Q: A phenylalanine on one of the target's helices lies amid the residues this nanobody covers. The target is a helix-turn-helix domain-containing protein from Gammaproteobacteria, possibly just one domain of it.

Target sequence: MAKAKEHGVKFGRPTKRTDEIDLEIYNKRKEGVPIGQLAKDYDLGSATIYRILNDVFEKVSTEATKLSLG

Starting nanobody: QVQLVESGGGSVQAGGSLRLSCAASGSILSFLGMGWFRQAPGKEREGVAALSRDTIELYYANSVKGRFTVSLDNAKNTVYLQMNSLKPEDTALYYCAAERSPPDDLLSASEYAYWGQGTQVTVSA

Structure prediction before any mutation:
Amino acid sequence: MAKAKEHGVKFGRPTKRTDEIDLEIYNKRKEGVPIGQLAKDYDLGSATIYRILNDVFEKVSTEATKLSLG
Amino acid sequence: QVQLVESGGGSVQAGGSLRLSCAASGSILSFLGMGWFRQAPGKEREGVAALSRDTIELYYANSVKGRFTVSLDNAKNTVYLQMNSLKPEDTALYYCAAERSPPDDLLSASEYAYWGQGTQVTVSA
């Protein structure tokens, strides 16, 4: 039997990661915003920022190669 | 400790395409710089294409812009070099390189500590 989720869920996390937020973080990093500042601005750990950046970078590089193949 | 192994080299006619792969024995996410270099007989090793995970940038040598692209497969710990519109002057031994620290000049071989043994690309007229 699955236990009902505790009603007092974690607080201080109003923003969820979405594709739009991930792309925003990626674009800000390309503009030169430091990793630590991104972590602060989005209330995420630095490791999470790196993971987001790596995921988006992979997707962008794959799309660029796909377009080059015509 | 991480090893890099290139593959996908071969012979192709001018105008053809090849895709090189660089497989790492560990996570490529630990490398803030990764790149492709080439060395033709009698020439210095030169940077071809590279990426920075630190600044989220891709760099290409002028001689390959618009023809070569780099892509990533993080789950397979692999970096690719798609080479299109190949010319005889692209003939060379192609190397994959990686560096844990952020490189200042991504196309400079001296920035990289980890190297594969290379894969030969030969483009015939």

How do they meet?

A: That phenylalanine, target F57, meets L51, I56 and L58 of the binder's CDR2, plus framework L72. Other framework residues follow the helix toward target L69. Numbering is sequential along each chain, not by an antibody scheme. All structures and outcomes here are model predictions, and experiments might disagree.

Q: Binder I56 rests against target Y26, R29, K30, L53 and F57. Does I56T damage the interface with the starting design as the baseline?

A: Yes, binding likely suffers. The mutant has no reliable pose. Threonine, smaller and more polar, probably fills this largely hydrophobic spot poorly.

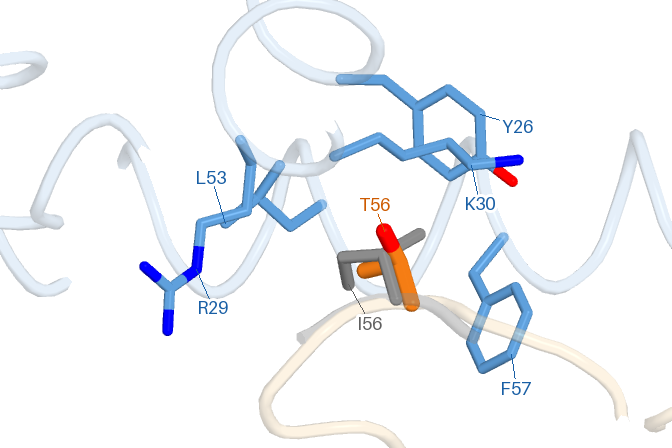
I56T near target Y26, R29, K30, L53 and F57, with the old side chain gray, the new one orange and target residues blue. Throughout, dashed lines are the polar contacts of just the one model drawn; the text follows the consensus of the predictions, so the two can differ.

Q: Binder S52 in CDR2 only grazes target F57. Would S52A be expected to bind less well than the baseline?

A: Yes, weaker binding is predicted, and the placement becomes uncertain. So slight a contact explains little; the serine hydroxyl may help shape the loop.

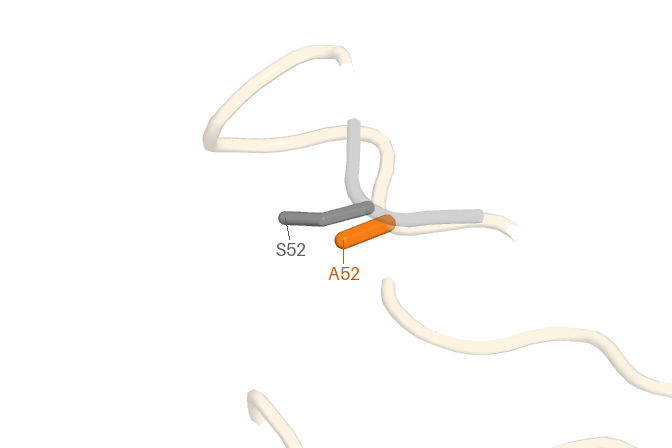
S52A, with no target residue close enough to draw.

Q: Binder R53 hydrogen-bonds to target N54, I56 sits as before, and CDR3's D104 and A109 have no lasting contact. Is R53F+I56Y+D104P+A109S expected to increase affinity?

A: Yes, an increase is expected, and this becomes the baseline. Y56 lies against target L53, N54 and F57, hydrogen-bonds to N54 and makes a backbone hydrogen bond with K30. Binder F53 merely brushes target Y50 and N54, and the CDR3 positions stay uninvolved. Tyrosine's mix of ring and hydroxyl plausibly helps, but no replacement is isolated.

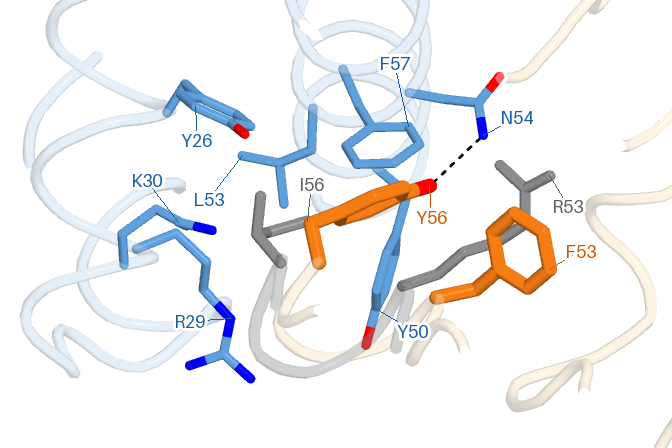
I56Y and R53F near target Y26, R29, K30, Y50, L53, N54 and F57.

Q: Binder D54 in CDR2 has a salt bridge and a backbone hydrogen bond with target R29. Does D54P harm the interface?

A: Yes, binding likely suffers badly, and no dependable pose emerges. Proline removes the charge and restricts the backbone, probably distorting the loop.

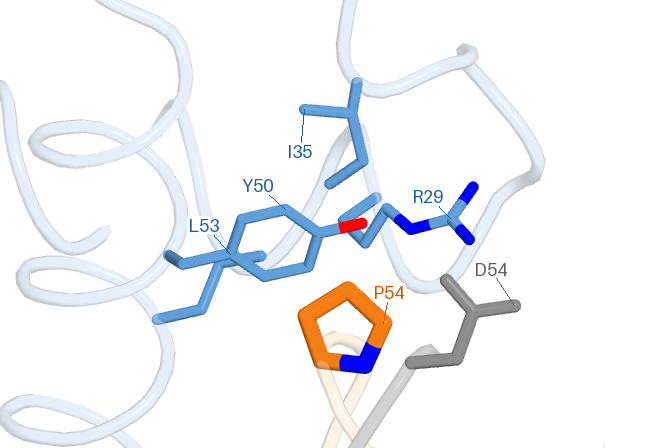
D54P overlaid on the baseline pose, near target R29, I35, Y50 and L53.

Q: Binder Y56 touches target K30, L53, N54 and F57. Is Y56W predicted to bind less well than the baseline?

A: Yes, much weaker binding is predicted, with no settled placement. Tryptophan is probably too bulky here, and it lacks tyrosine's hydroxyl.

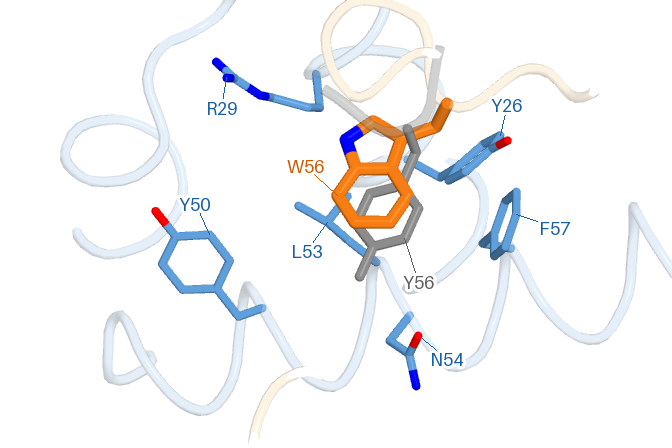
Y56W near target Y26, R29, Y50, L53, N54 and F57.

Q: Binder T55 in CDR2 skims target R29 and K30. Is T55N expected to raise affinity?

A: No; a decrease is expected. Asparagine skims the same pair, so the contacts leave this unexplained.

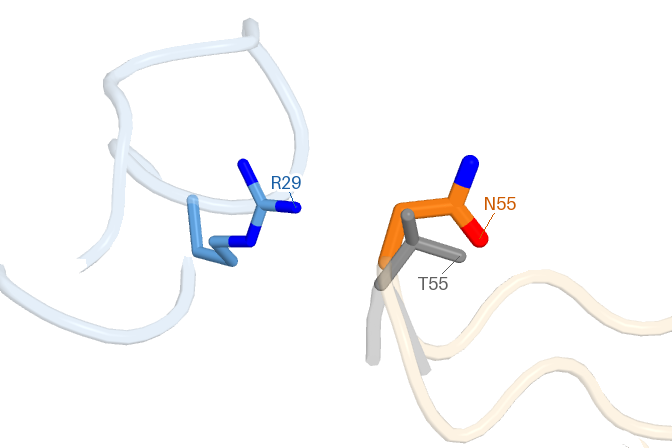
T55N near target R29.

Q: Does D54W, replacing the aspartate paired with target R29, damage the interface?

A: Yes, binding likely suffers. Tryptophan keeps the backbone hydrogen bond but loses the salt bridge. Binder F53 gains contact with target F57, while Y56 gains contact with target R29 and shifts its backbone bond from K30 to Y26. These gains apparently fail to offset the lost charge pair.

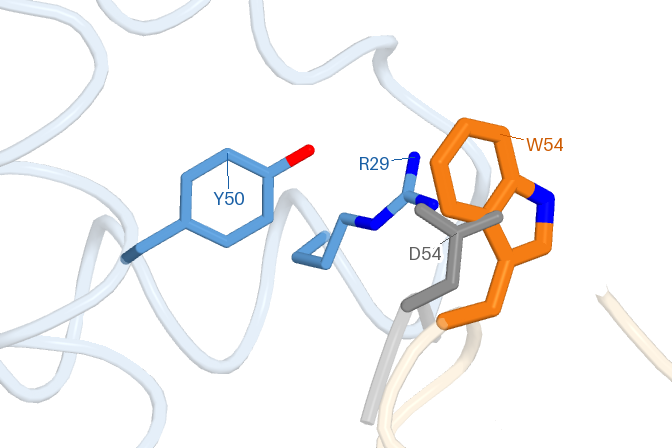
D54W near target R29 and Y50.

Q: Binder F53 brushes target Y50 and N54, and S109 has no lasting contact. Would F53R+S109A be expected to bind the target less well?

A: No; better binding is predicted. The new baseline is thus the starting design with I56Y+D104P. Binder R53 now leans on target F57, and A109 stays uninvolved. Y56 gains packing and a backbone bond with target Y26, giving up its bonds to K30 and N54. Arginine against the ring may help, though both reversions come together.

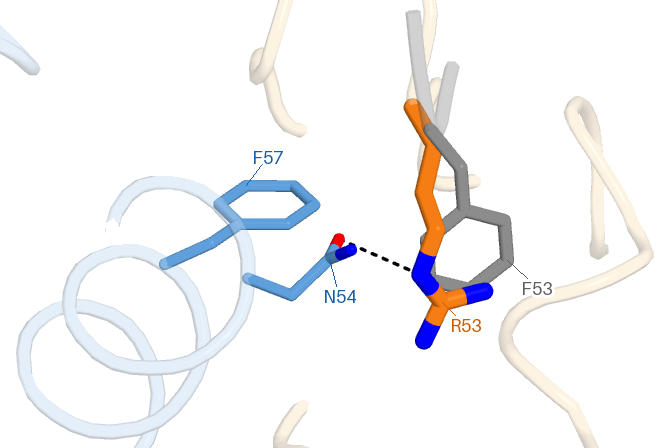
F53R near target N54 and F57.

Q: Binder L29 in CDR1 rests on target N54. Is L29Y expected to increase affinity?

A: No; essentially no change is expected, and the baseline stays. Tyrosine makes the same contact, and binder N74 adds a hydrogen bond to target E58. This position seems to have room for a ring without rewarding it.

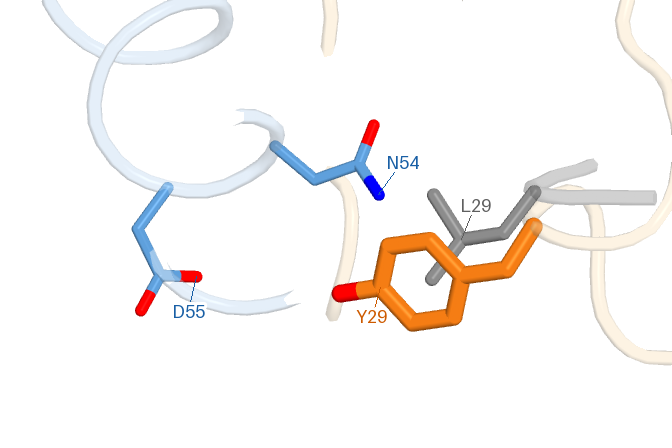
L29Y near target N54 and D55.

Q: Binder L58 sits against target F57. Does L58P hurt the interface?

A: Yes, binding likely suffers severely, and the pose is unresolved. Proline probably both shortens the reach toward the ring and disturbs the binder's strand.

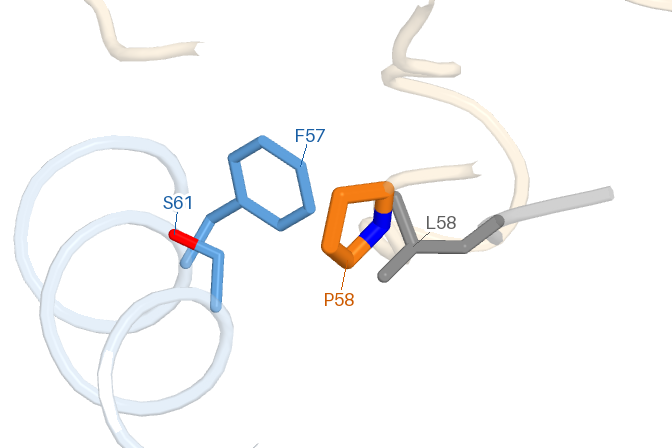
L58P near target F57 and S61.

Q: Is S52D, at the serine grazing target F57, predicted to bind less well?

A: Yes, far weaker binding is expected. The aspartate has no lasting contact. Binder Y56 loses its backbone bond with target Y26, and binder E57 its salt bridge with target K30, despite new hydrogen bonds from D54 to target Y50 and N74 to target E58. As with alanine, the loop may shift without its serine.

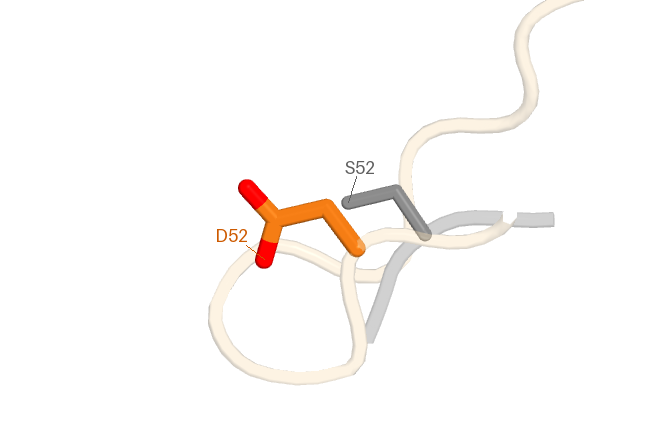
S52D, with no target residue within drawing range.

Q: Binder L29 touches target N54, L51 touches target F57, D54 now only grazes target R29, and Y56 spans target Y26, R29, L53, N54 and F57. Is L29V+L51F+D54I+Y56L expected to raise affinity?

A: No; a large decrease is expected, with no trustworthy pose. Losing the tyrosine and the acid may both matter, but their shares cannot be separated.

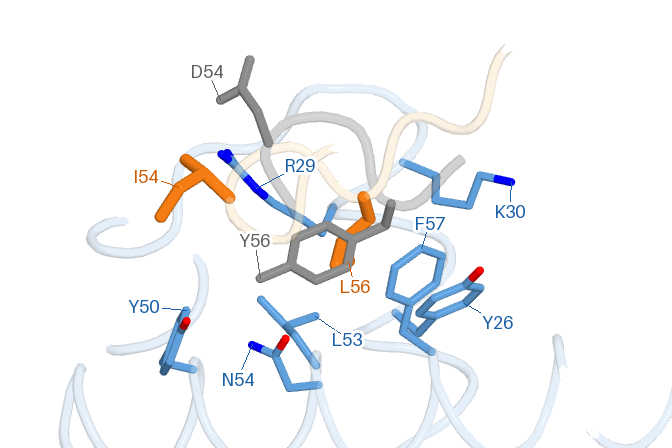
Y56L and D54I near target Y26, R29, K30, Y50, L53, N54 and F57.

Q: Binder L51, R53, Y56 and L58 all contact target F57. Does L51Y+R53K+Y56W+L58H damage the interface?

A: Yes, binding likely suffers greatly, and the binder finds no clear placement. Y56W alone already brings a large predicted loss, so little can be inferred about the others.

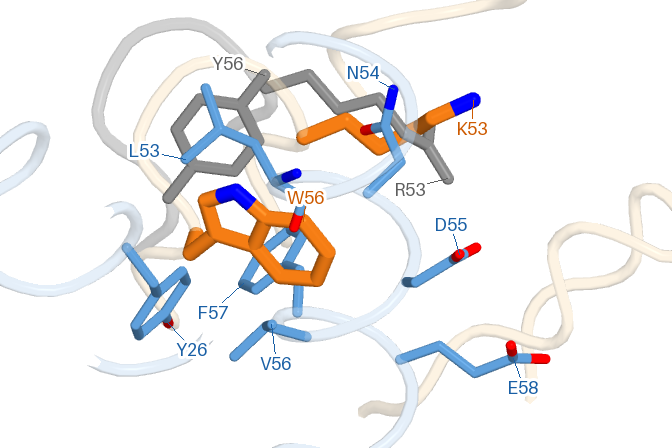
Y56W and R53K overlaid on the baseline pose, near target Y26, L53, N54, D55, V56, F57 and E58.

Q: Binder S52 grazes target F57, D54 grazes target R29, E57 forms a salt bridge with target K30, and L58 rests on target F57. Would S52G+D54E+E57K+L58R be expected to bind less well than the baseline?

A: Yes, much weaker binding is predicted, without a credible pose. Lysine would face the like-charged target K30, and arginine replaces a hydrophobic contact, although no single cause is established.

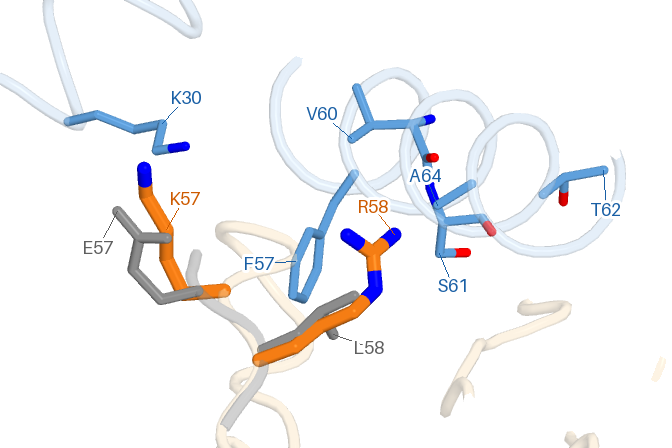
L58R and E57K overlaid on the baseline pose, near target K30, F57, V60, S61, T62 and A64.

Q: Binder L29 meets target N54, and L51 meets target F57. Is L29K+L51F expected to increase affinity?

A: No; a steep decrease is expected. Lysine loses the contact at 29, while F51 still meets target F57. Binder Y56 lets go of target Y26, and binder E57 loses its salt bridge. New hydrogen bonds from Y56 to target N54 and N74 to target E58 apparently cannot compensate. The larger ring may displace CDR2, but either replacement could be responsible.

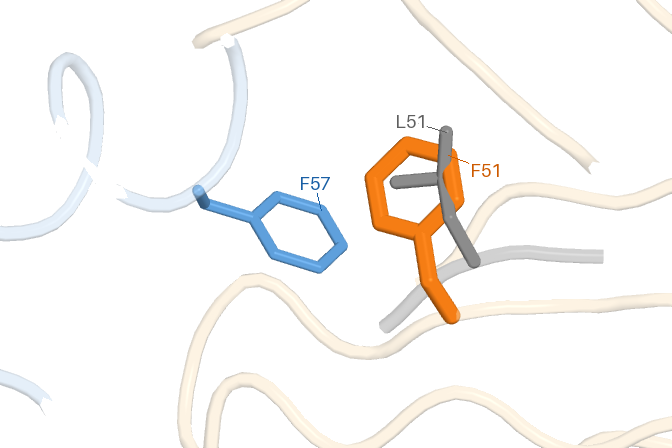
L51F near target F57.

Q: Binder R53 leans on target F57. Does R53H damage the interface?

A: No, it likely benefits binding, and it becomes the baseline. Histidine keeps that contact. Binder Y56 regains its hydrogen bond to target N54 and N74 adds one to target E58, though L72 stops touching E58. A compact, polar ring may fit beside target F57 while letting its neighbours settle.

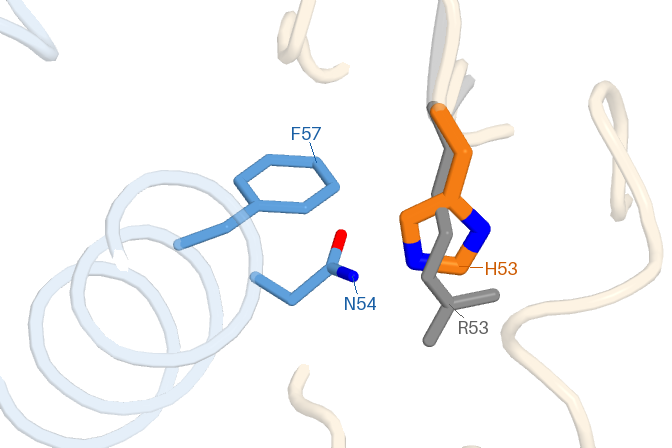
R53H near target N54 and F57.

Q: Binder L51 contacts target F57, and Y56 sits among target Y26, L53, N54 and F57, hydrogen-bonding to Y26 and N54. Is L51K+Y56F predicted to bind less well?

A: Yes, far weaker binding is expected, and the placement is unreliable. A charge enters the hydrophobic cluster and the tyrosine hydroxyl disappears; either could be costly.

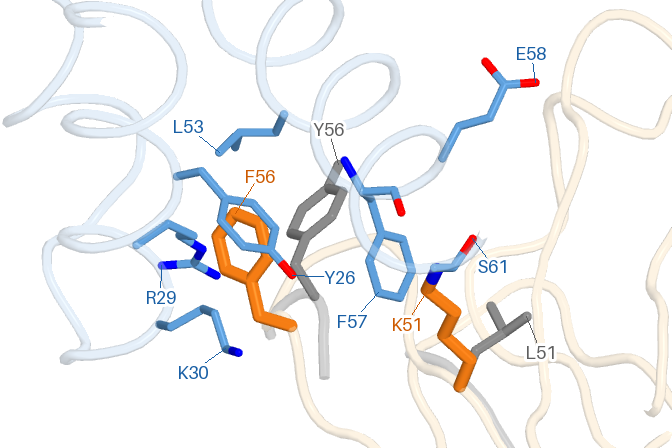
Y56F and L51K overlaid on the baseline pose, near target Y26, R29, K30, L53, F57, E58 and S61.

Q: Binder L29 touches target N54, T55 skims target R29 and K30, and Y56 and L58 both contact target F57. Is L29F+T55I+Y56E+L58V expected to raise affinity?

A: No; a large decrease is expected, with no convincing pose. Glutamate in the tyrosine's largely hydrophobic spot is a plausible cause, though it is not isolated.

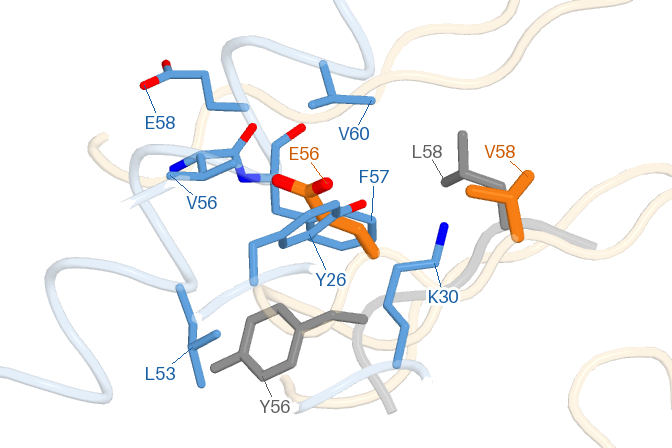
Y56E and L58V overlaid on the baseline pose, near target Y26, K30, L53, V56, F57, E58 and V60.

Q: Binder L29 rests on target N54, L51 and L58 on target F57, and S52 grazes that ring. Does L29V+L51I+S52N+L58H harm the interface?

A: Yes, binding likely suffers badly, and the pose is again uncertain. Disturbing the serine and both leucines probably unsettles the fit around target F57, with individual effects unknown.

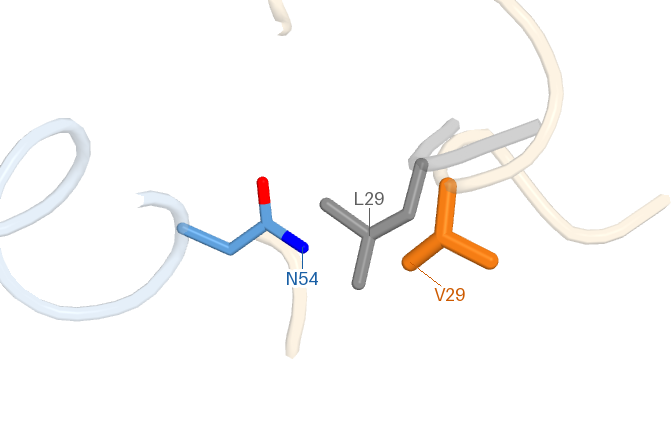
L29V overlaid on the baseline pose, near target N54.

Q: Which design comes out best overall?

A: The one carrying R53H+I56Y+D104P. It is predicted to bind far better than the start, with moderate confidence in the interface.

Final nanobody: QVQLVESGGGSVQAGGSLRLSCAASGSILSFLGMGWFRQAPGKEREGVAALSHDTYELYYANSVKGRFTVSLDNAKNTVYLQMNSLKPEDTALYYCAAERSPPPDLLSASEYAYWGQGTQVTVSA

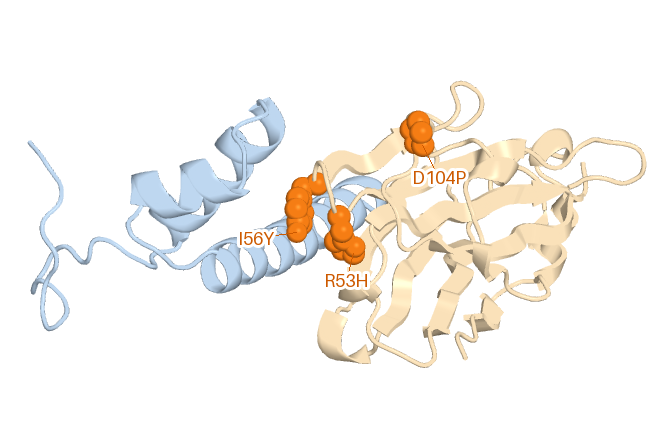
The whole final complex, with the target pale blue, the binder pale orange and side chains that differ from the start as orange spheres.

Q: What does this target want from a binder?

A: The predictions favor a close-fitting CDR2 around target F57, with leucines at binder 51 and 58, histidine at 53 and tyrosine at 56, which also hydrogen-bonds to target Y26 and N54. The evidence for L51 comes only from combined replacements, and P104, which makes no lasting contact, is never tested alone.

They also favor acids at binder 54 and 57, facing target R29 and K30, and keeping S52 and T55 despite their slight contacts. Binder 29 accepts leucine or tyrosine against target N54. Framework T69, S71, L72, N74, Q82 and N84 supply packing and hydrogen bonds along the target helix from N54 to L69, but are never varied.

The predictions argue against proline at binder 54 or 58, tryptophan at 54 or 56, threonine at 56, and alanine or aspartate at 52. Less directly, they discourage replacing the leucines beside target F57 with charged or bulkier side chains.